# Reviewing a minibinder against the 5′-nucleotidase SurE

The binder covers a surface of bacterial SurE that runs from the edge of a β-strand, across a largely hydrophobic patch of helices, to several surrounding loops. It is a 71-residue minibinder that lays a short strand alongside the target's strand and sets two helices against the neighbouring surface.

Target sequence: MLILITNDDGIHADGLLSLEKELKKTAEVLVVAPEMEQSASSHSFTLSRPLRIHQRGTNRYVCDGTPTDCVMLAVHGILKHKLPDLLLSGINHGSNMGEDVTYSGTVAAAIEGSILGIPSVALSNSDSENLKAFGAAARFTARFVKHIKKFGLSTDTFLNINFPLLKGNRYGKFSFTSLGKRTYRDIIIEKTDPRGKNYYWIAGKSTWSNIEGSDFLAVSRGYVSISPLQMNFTDFEAIPKMSKIRLKI

Starting binder: EWIFELKNPEARRLYREMQELLDRSWRSFATPEAKEAYFEASKRAFEAMEEDTEEALERFREALERLREAV

This is the structural model for those sequences.
Amino acid sequence: MLILITNDDGIHADGLLSLEKELKKTAEVLVVAPEMEQSASSHSFTLSRPLRIHQRGTNRYVCDGTPTDCVMLAVHGILKHKLPDLLLSGINHGSNMGEDVTYSGTVAAAIEGSILGIPSVALSNSDSENLKAFGAAARFTARFVKHIKKFGLSTDTFLNINFPLLKGNRYGKFSFTSLGKRTYRDIIIEKTDPRGKNYYWIAGKSTWSNIEGSDFLAVSRGYVSISPLQMNFTDFEAIPKMSKIRLKI
Amino acid sequence: EWIFELKNPEARRLYREMQELLDRSWRSFATPEAKEAYFEASKRAFEAMEEDTEEALERFREALERLREAV
């Protein structure tokens, strides 16, 4: 079993290192990751400039591109147009739940893997200042990935996993979840700079809706949240309804 | 050190077209056919990067057309 590991936090991040260490116990691991944290959220790779890859050890490579670039260069550059059996992106410092998934480089890498035809998992840790939590999350992931094929997931499904605050020394409780929803209350604050010129900034407050079965609610209750997500946003139920309506345009 | 760069201007143009298609339609890559077409197009892009020949460029162009049809 060949597992590709990448992330958004860079090749030195504790979440990546913990994941690599645990998965190497039972699988062949290839690591291709950015040198340091990337600000890009794009799921396509960059060719506005040359992309460079440097080997940093056996099956360890650093790329000067995005996490999406790392996936493409791993598949076509390093693996010579062969797919790994699994892509793991993470473990991210901080959660990626609800609508936040659309802005996450961690999730973008899993989407790219899925587009390429790789079973893909994005991993995020809410307990992000706790090194023990990264280790526990990596061990949970190593146990969980042995069972992925049992679900019979379609090729357009990828998984988004969020780890709660760690209690004790391991994660055991998990739930299969939907994406939660945030409520934003934007507060526009007008301020004056030292020169007397007005400027504005948004000081928004967000809360999670208490939606039964959602990723946030599961995490808040101490469960590992496992969200099966589809890439196709098409509302297939709406198409036949809309198609019955005749428009003159 | 490995350096990946599309030096041929036509190859860069085709890659930009593939990138634009992905950016606008990636959510439509749900079917095995669309994913296979994307894998093939991305493979041919890398081959055109590595070989930089007219044959490699033509394979990339053909793969990109099949991708457009699949999404």

All structures and binding outcomes here are computed, and none has been checked by experiment. Each mutant is made from the best design so far, the incumbent, and compared with it. Replacements are always in the binder.

## 1. E1→Q

E1→Q is expected to leave affinity about the same. The binder's first residue forms a salt bridge with target R52 and rests against target H54. Glutamine, similar in size but uncharged, keeps the H54 contact and gives up the bridge. An ion pair on a flexible chain end may be worth little when water competes for both partners. The starting design remains the incumbent.

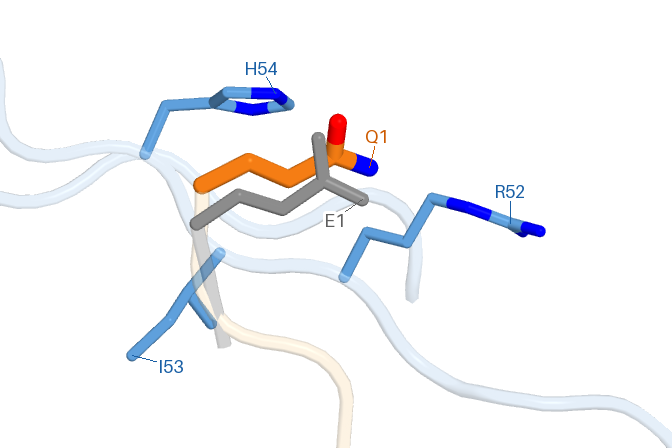
E1→Q beside target R52, I53 and H54, with the old side chain in gray, the new one in orange and the target's residues in blue. Dashes in these pictures mark polar contacts in a single prediction; only those that persist from model to model count as bonds in the text.

## 2. F46→P

With F46→P, predicted affinity falls sharply. F46, in the binder's second helix, lies against target M72, L73 and H76. The mutant has no reliable bound pose, so its contacts cannot be read. Proline removes the aromatic ring and also lacks the backbone NH needed for helical hydrogen bonding, so it may distort the helix that faces this patch. F46 stays.

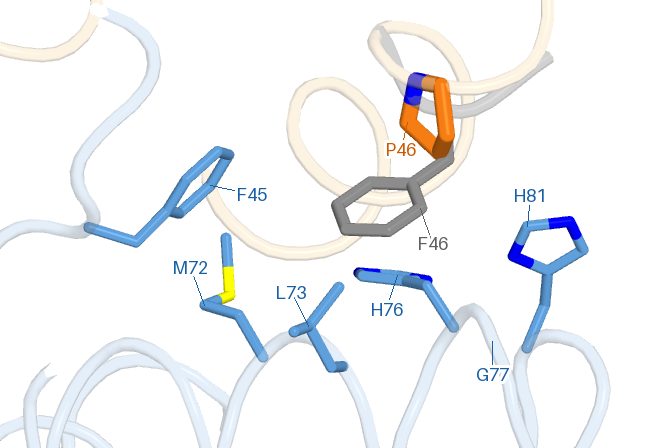
F46→P, with the mutant laid onto the earlier design's pose, near target M72, L73 and H76.

## 3. Q19→R

Q19→R is expected to enhance affinity. In the binder's first helix, Q19 hydrogen-bonds to the backbone of target F45. Arginine trades that bond for packing against F45, and binder W2 gains a contact with target Y61. The long arginine side chain may cover the aromatic surface better. Its positive charge could also suit nearby target E112, although no salt bridge appears in this model. The mutant becomes the incumbent.

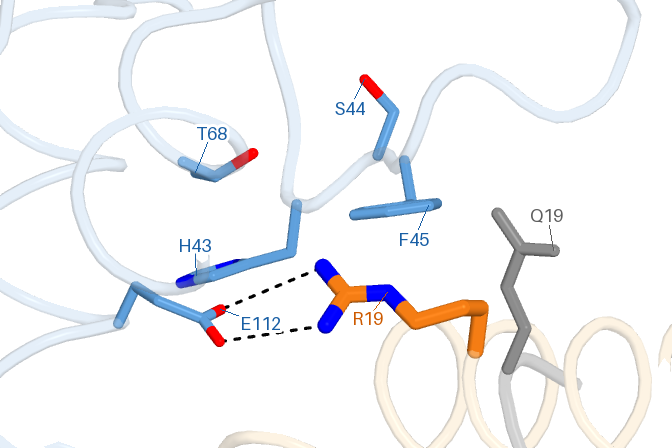
Q19→R among target H43, F45 and E112.

## 4. W2→E

An expected gain in affinity follows W2→E. Position 2 lies in the binder's strand, where it makes a backbone hydrogen bond with target I53 and packs against I53 and Y61. Glutamate retains the bond and the I53 packing but no longer reaches Y61, while binder E1 gains a hydrogen bond to target H54. The large ring is evidently dispensable, and a smaller, polar side chain may let the end of the strand settle more favorably. E2 is carried forward with R19.

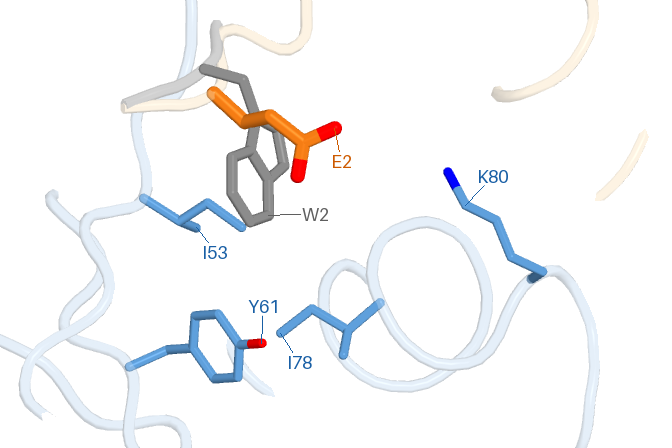
W2→E near target I53 and Y61.

## 5. F29→G

F29→G is expected to reduce affinity greatly. From the loop between the binder's helices, F29 packs against target I115, whereas glycine only grazes target N232. Binder W26 picks up a contact with I115, but more distant interactions disappear: the hydrogen bond from E1 to target H54, and the packing of E2 on target I53 and R19 on target F45. Removing the ring while loosening the loop probably changes how the whole binder sits. The incumbent stands.

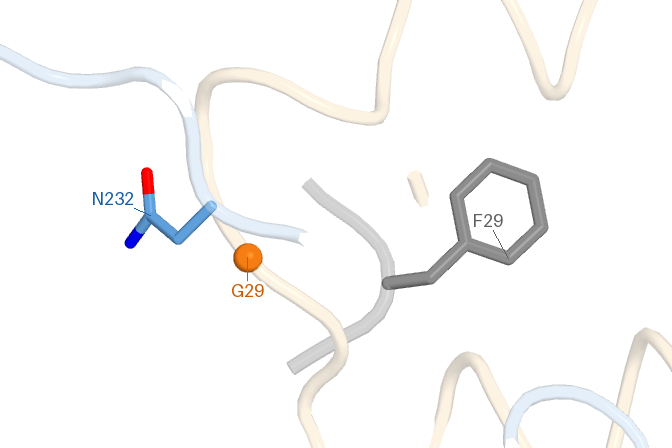
F29→G near target N232, with the old binder laid onto the new pose.

## 6. S28→K

S28→K makes no appreciable difference to predicted affinity. At this position in the binder's first helix, neither serine nor lysine has a lasting contact with the target. The extra length and charge are presumably accommodated in solvent. The replacement is not kept.

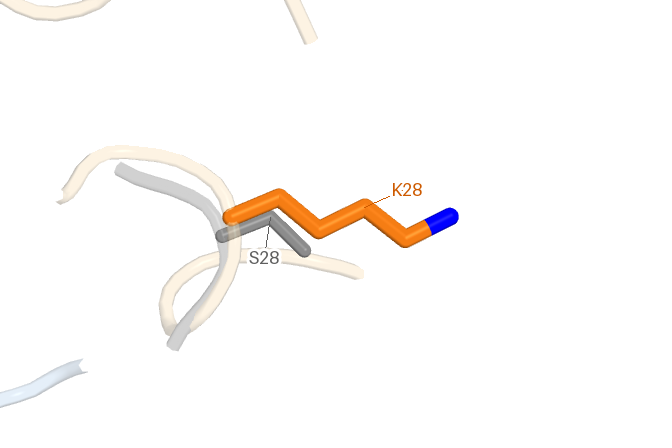
S28→K, with no target residue close enough to be drawn.

## 7. E5→L

For E5→L, the prediction is a large loss of affinity. E5, just past the binder's strand, rests on target P50. Leucine might seem a natural partner for a proline ring, yet it makes no consistent target contact, and binder E2 also stops packing on target I53. Glutamate may help position the adjoining strand, though these small contact changes do not fully explain so large a drop. E5 is retained.

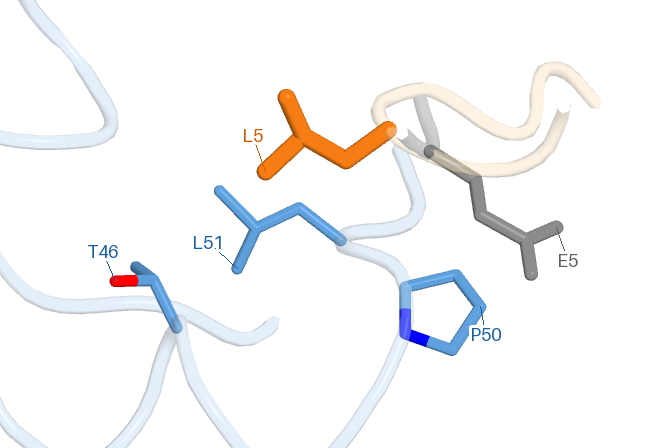
E5→L beside target T46, P50 and L51.

## 8. F46→V

Affinity is expected to hold roughly steady with F46→V. Valine still touches target L73 and H76 but falls short of M72. Binder Y15 now packs on M72 and hydrogen-bonds to target D69, and binder I3 gains contact with target R52. Meanwhile, binder E2 and S42 lose their packing on target I53 and H76, respectively.

These gains and losses may balance. Since a small hydrophobic residue is tolerated, the earlier result with proline more likely reflects backbone disruption than loss of the ring. The incumbent keeps F46.

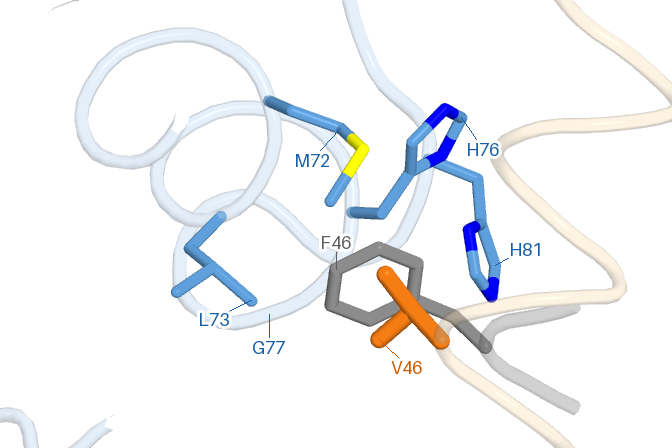
F46→V against target M72, L73 and H76.

## 9. R12→M

R12→M brings a steep decline in expected affinity. Binder R12 only brushes target L47, and methionine is similarly marginal against target L47 and R49. The notable change is in the strand pairing, where the backbone hydrogen bonds from binder E2 to target I53 and from binder F4 to target L51 are lost, along with E2's packing on I53. Arginine may support the strand's placement indirectly, but its own contacts do not show how. The mutant is set aside.

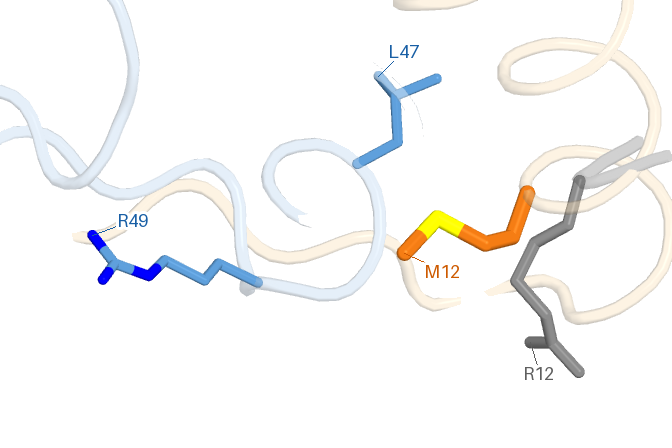
R12→M near target L47 and R49.

## 10. E5→A

E5→A is expected to reduce affinity. Alanine gives up the packing on target P50 and only skims target L51. The start of the binder also rearranges: E2 leaves target I53 to pack and form a salt bridge with target R52, while E1 exchanges its hydrogen bond to target H54 for a backbone bond with target Q55. The new interactions apparently do not compensate. Alanine and leucine both lose P50 and disturb E2, which suggests that glutamate helps keep the strand aligned. E5 stays.

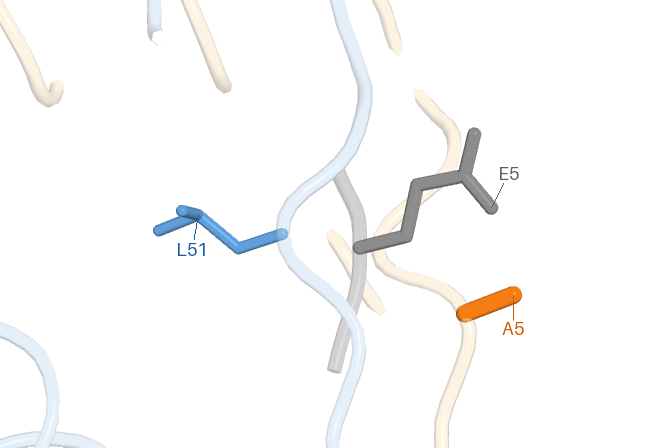
E5→A near target L51, with the old binder laid onto the new pose.

## 11. K35→L

The models give K35→L a much lower affinity. K35, in the binder's second helix, hydrogen-bonds to the backbones of target S114 and T155, makes a further bond to S114, and packs against target I115 and T155. The mutant cannot be placed on the target with confidence. Leucine is shorter and its side chain cannot donate hydrogen bonds, so it probably leaves this polar site unsatisfied. The incumbent is unchanged.

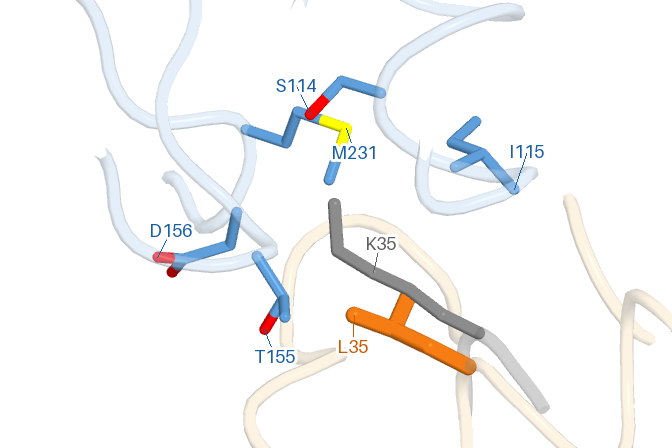
K35→L among target S114, I115, T155 and D156.

## 12. Y38→R/F46→M

Together, Y38→R/F46→M are expected to reduce affinity severely. Binder Y38 hydrogen-bonds to target E112 and packs against E112, I115 and L116, while F46 covers target M72, L73 and H76. No dependable pose emerges for the mutant. Arginine could pair with E112 in principle, but it would bring charge to the hydrophobic surface that the tyrosine ring covers. The tolerance of valine at position 46 casts suspicion on R38, although neither replacement is tested alone. Neither is adopted.

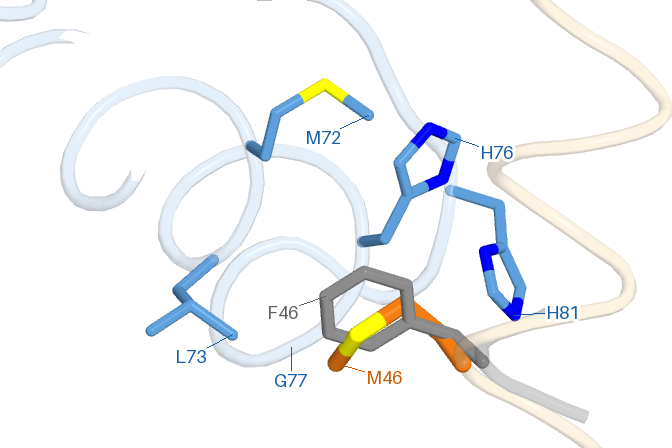
The F46→M replacement of this mutant, near target M72, L73 and H76.

## 13. R12→F

Predicted affinity goes down with R12→F. Phenylalanine packs against target L51, a firmer contact than arginine's passing touch on target L47. However, binder E2 loses its backbone bond and packing with target I53 and forms a salt bridge with target R52 instead. Binder I3 takes over packing on target I53 and Y61, and E1 loses its bond to target H54. As with methionine, a hydrophobic residue here comes with disturbed strand pairing, which probably outweighs the local gain. R12 remains.

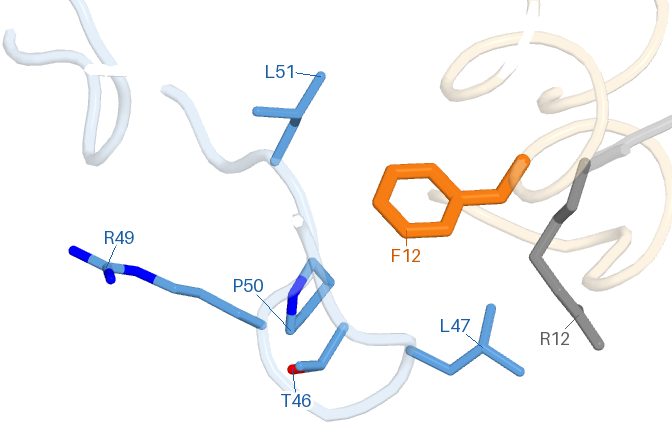
R12→F beside target L47, P50 and L51.

## 14. L22→V/F39→L

The pair L22→V/F39→L is expected to enhance affinity. In the binder's first helix, L22 packs on target I115, whereas valine only lightly touches target H43, E112 and I115. In the second helix, F39 contacts target H76, H81 and L83, and leucine keeps just L83. Both side chains shrink while staying hydrophobic, which might let the helices seat more comfortably. The reduced contacts do not themselves explain the gain, and neither replacement can be credited separately. This mutant takes over as the incumbent.

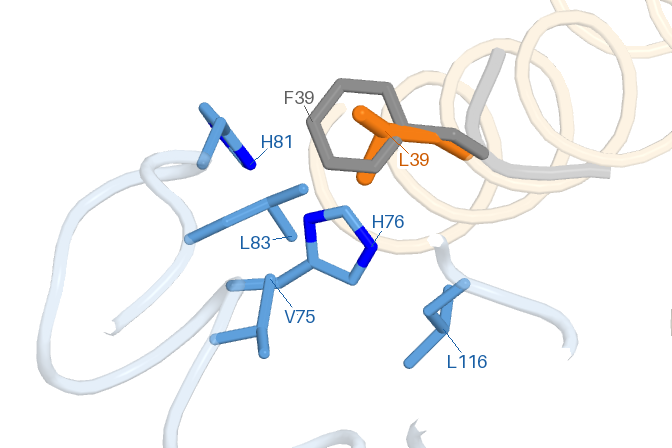
The F39→L replacement of this mutant, near target H76, H81 and L83.

## 15. E1→W/R19→V

E1→W/R19→V lowers the expected affinity. Tryptophan spreads over target R52, I53, H54 and V62 but loses glutamate's salt bridge to R52 and hydrogen bond to H54. Valine preserves R19's packing on target F45 and L47, but not the salt bridge that R19 makes with target E112 in the incumbent. Extra hydrophobic contact apparently does not repay the lost polar interactions. The neutral result for E1→Q points tentatively to position 19, but that test used an earlier design and a much smaller side chain. The incumbent holds.

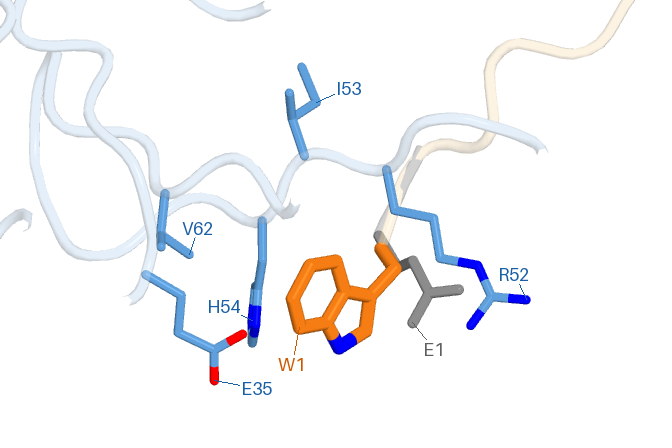
The E1→W replacement of this mutant, against target R52, I53, H54 and V62.

## The resulting design

The best design is mutant 14, carrying W2→E/Q19→R/L22→V/F39→L. Its interface is modelled with confidence, and its predicted affinity is far higher than that of the starting binder.

Final binder: EEIFELKNPEARRLYREMRELVDRSWRSFATPEAKEAYLEASKRAFEAMEEDTEEALERFREALERLREAV

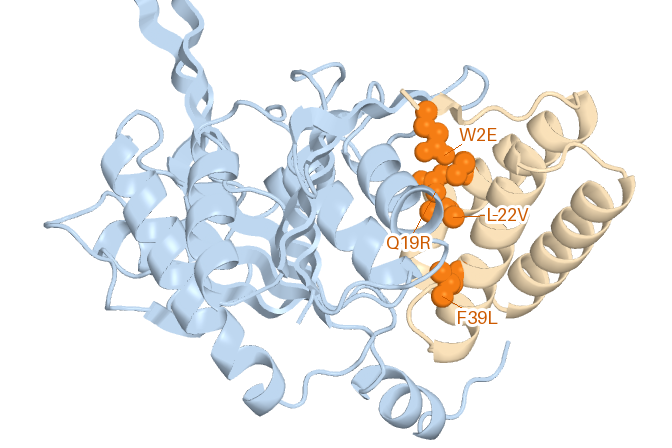
The final complex, with the target in pale blue, the binder in pale orange and the side chains that differ from the start as orange spheres.

## What this target wants

The predictions favor a binder strand that stays paired with target L51 and I53 through the backbones of F4 and E2, with the F4 ring against target I53, L73 and G77. They prefer glutamate to tryptophan at binder position 2. Nearby, E5 and R12 are worth keeping despite their modest contacts, since every hydrophobic replacement tried at either site lowers predicted affinity and disturbs the strand's contacts.

Around target I115, the models favor binder F29 for hydrophobic packing and K35 for its long reach and hydrogen bonds to target S114 and T155. Binder Y38 and R19 combine packing with polar contacts to target E112, though Y38 is never replaced alone. Binder W26 and R27 cover target M231, and binder S42 hydrogen-bonds to target H76, but these positions are untested.

Binder position 46 accepts phenylalanine or valine against target L73 and H76, and the smaller V22 and L39 are favored as a pair. Position 28 tolerates lysine, and position 1 tolerates glutamine in the starting design. The predictions argue against proline in the second helix, glycine in place of F29, leucine in place of K35, and added hydrophobic contact that comes at the cost of strand pairing or polar interactions.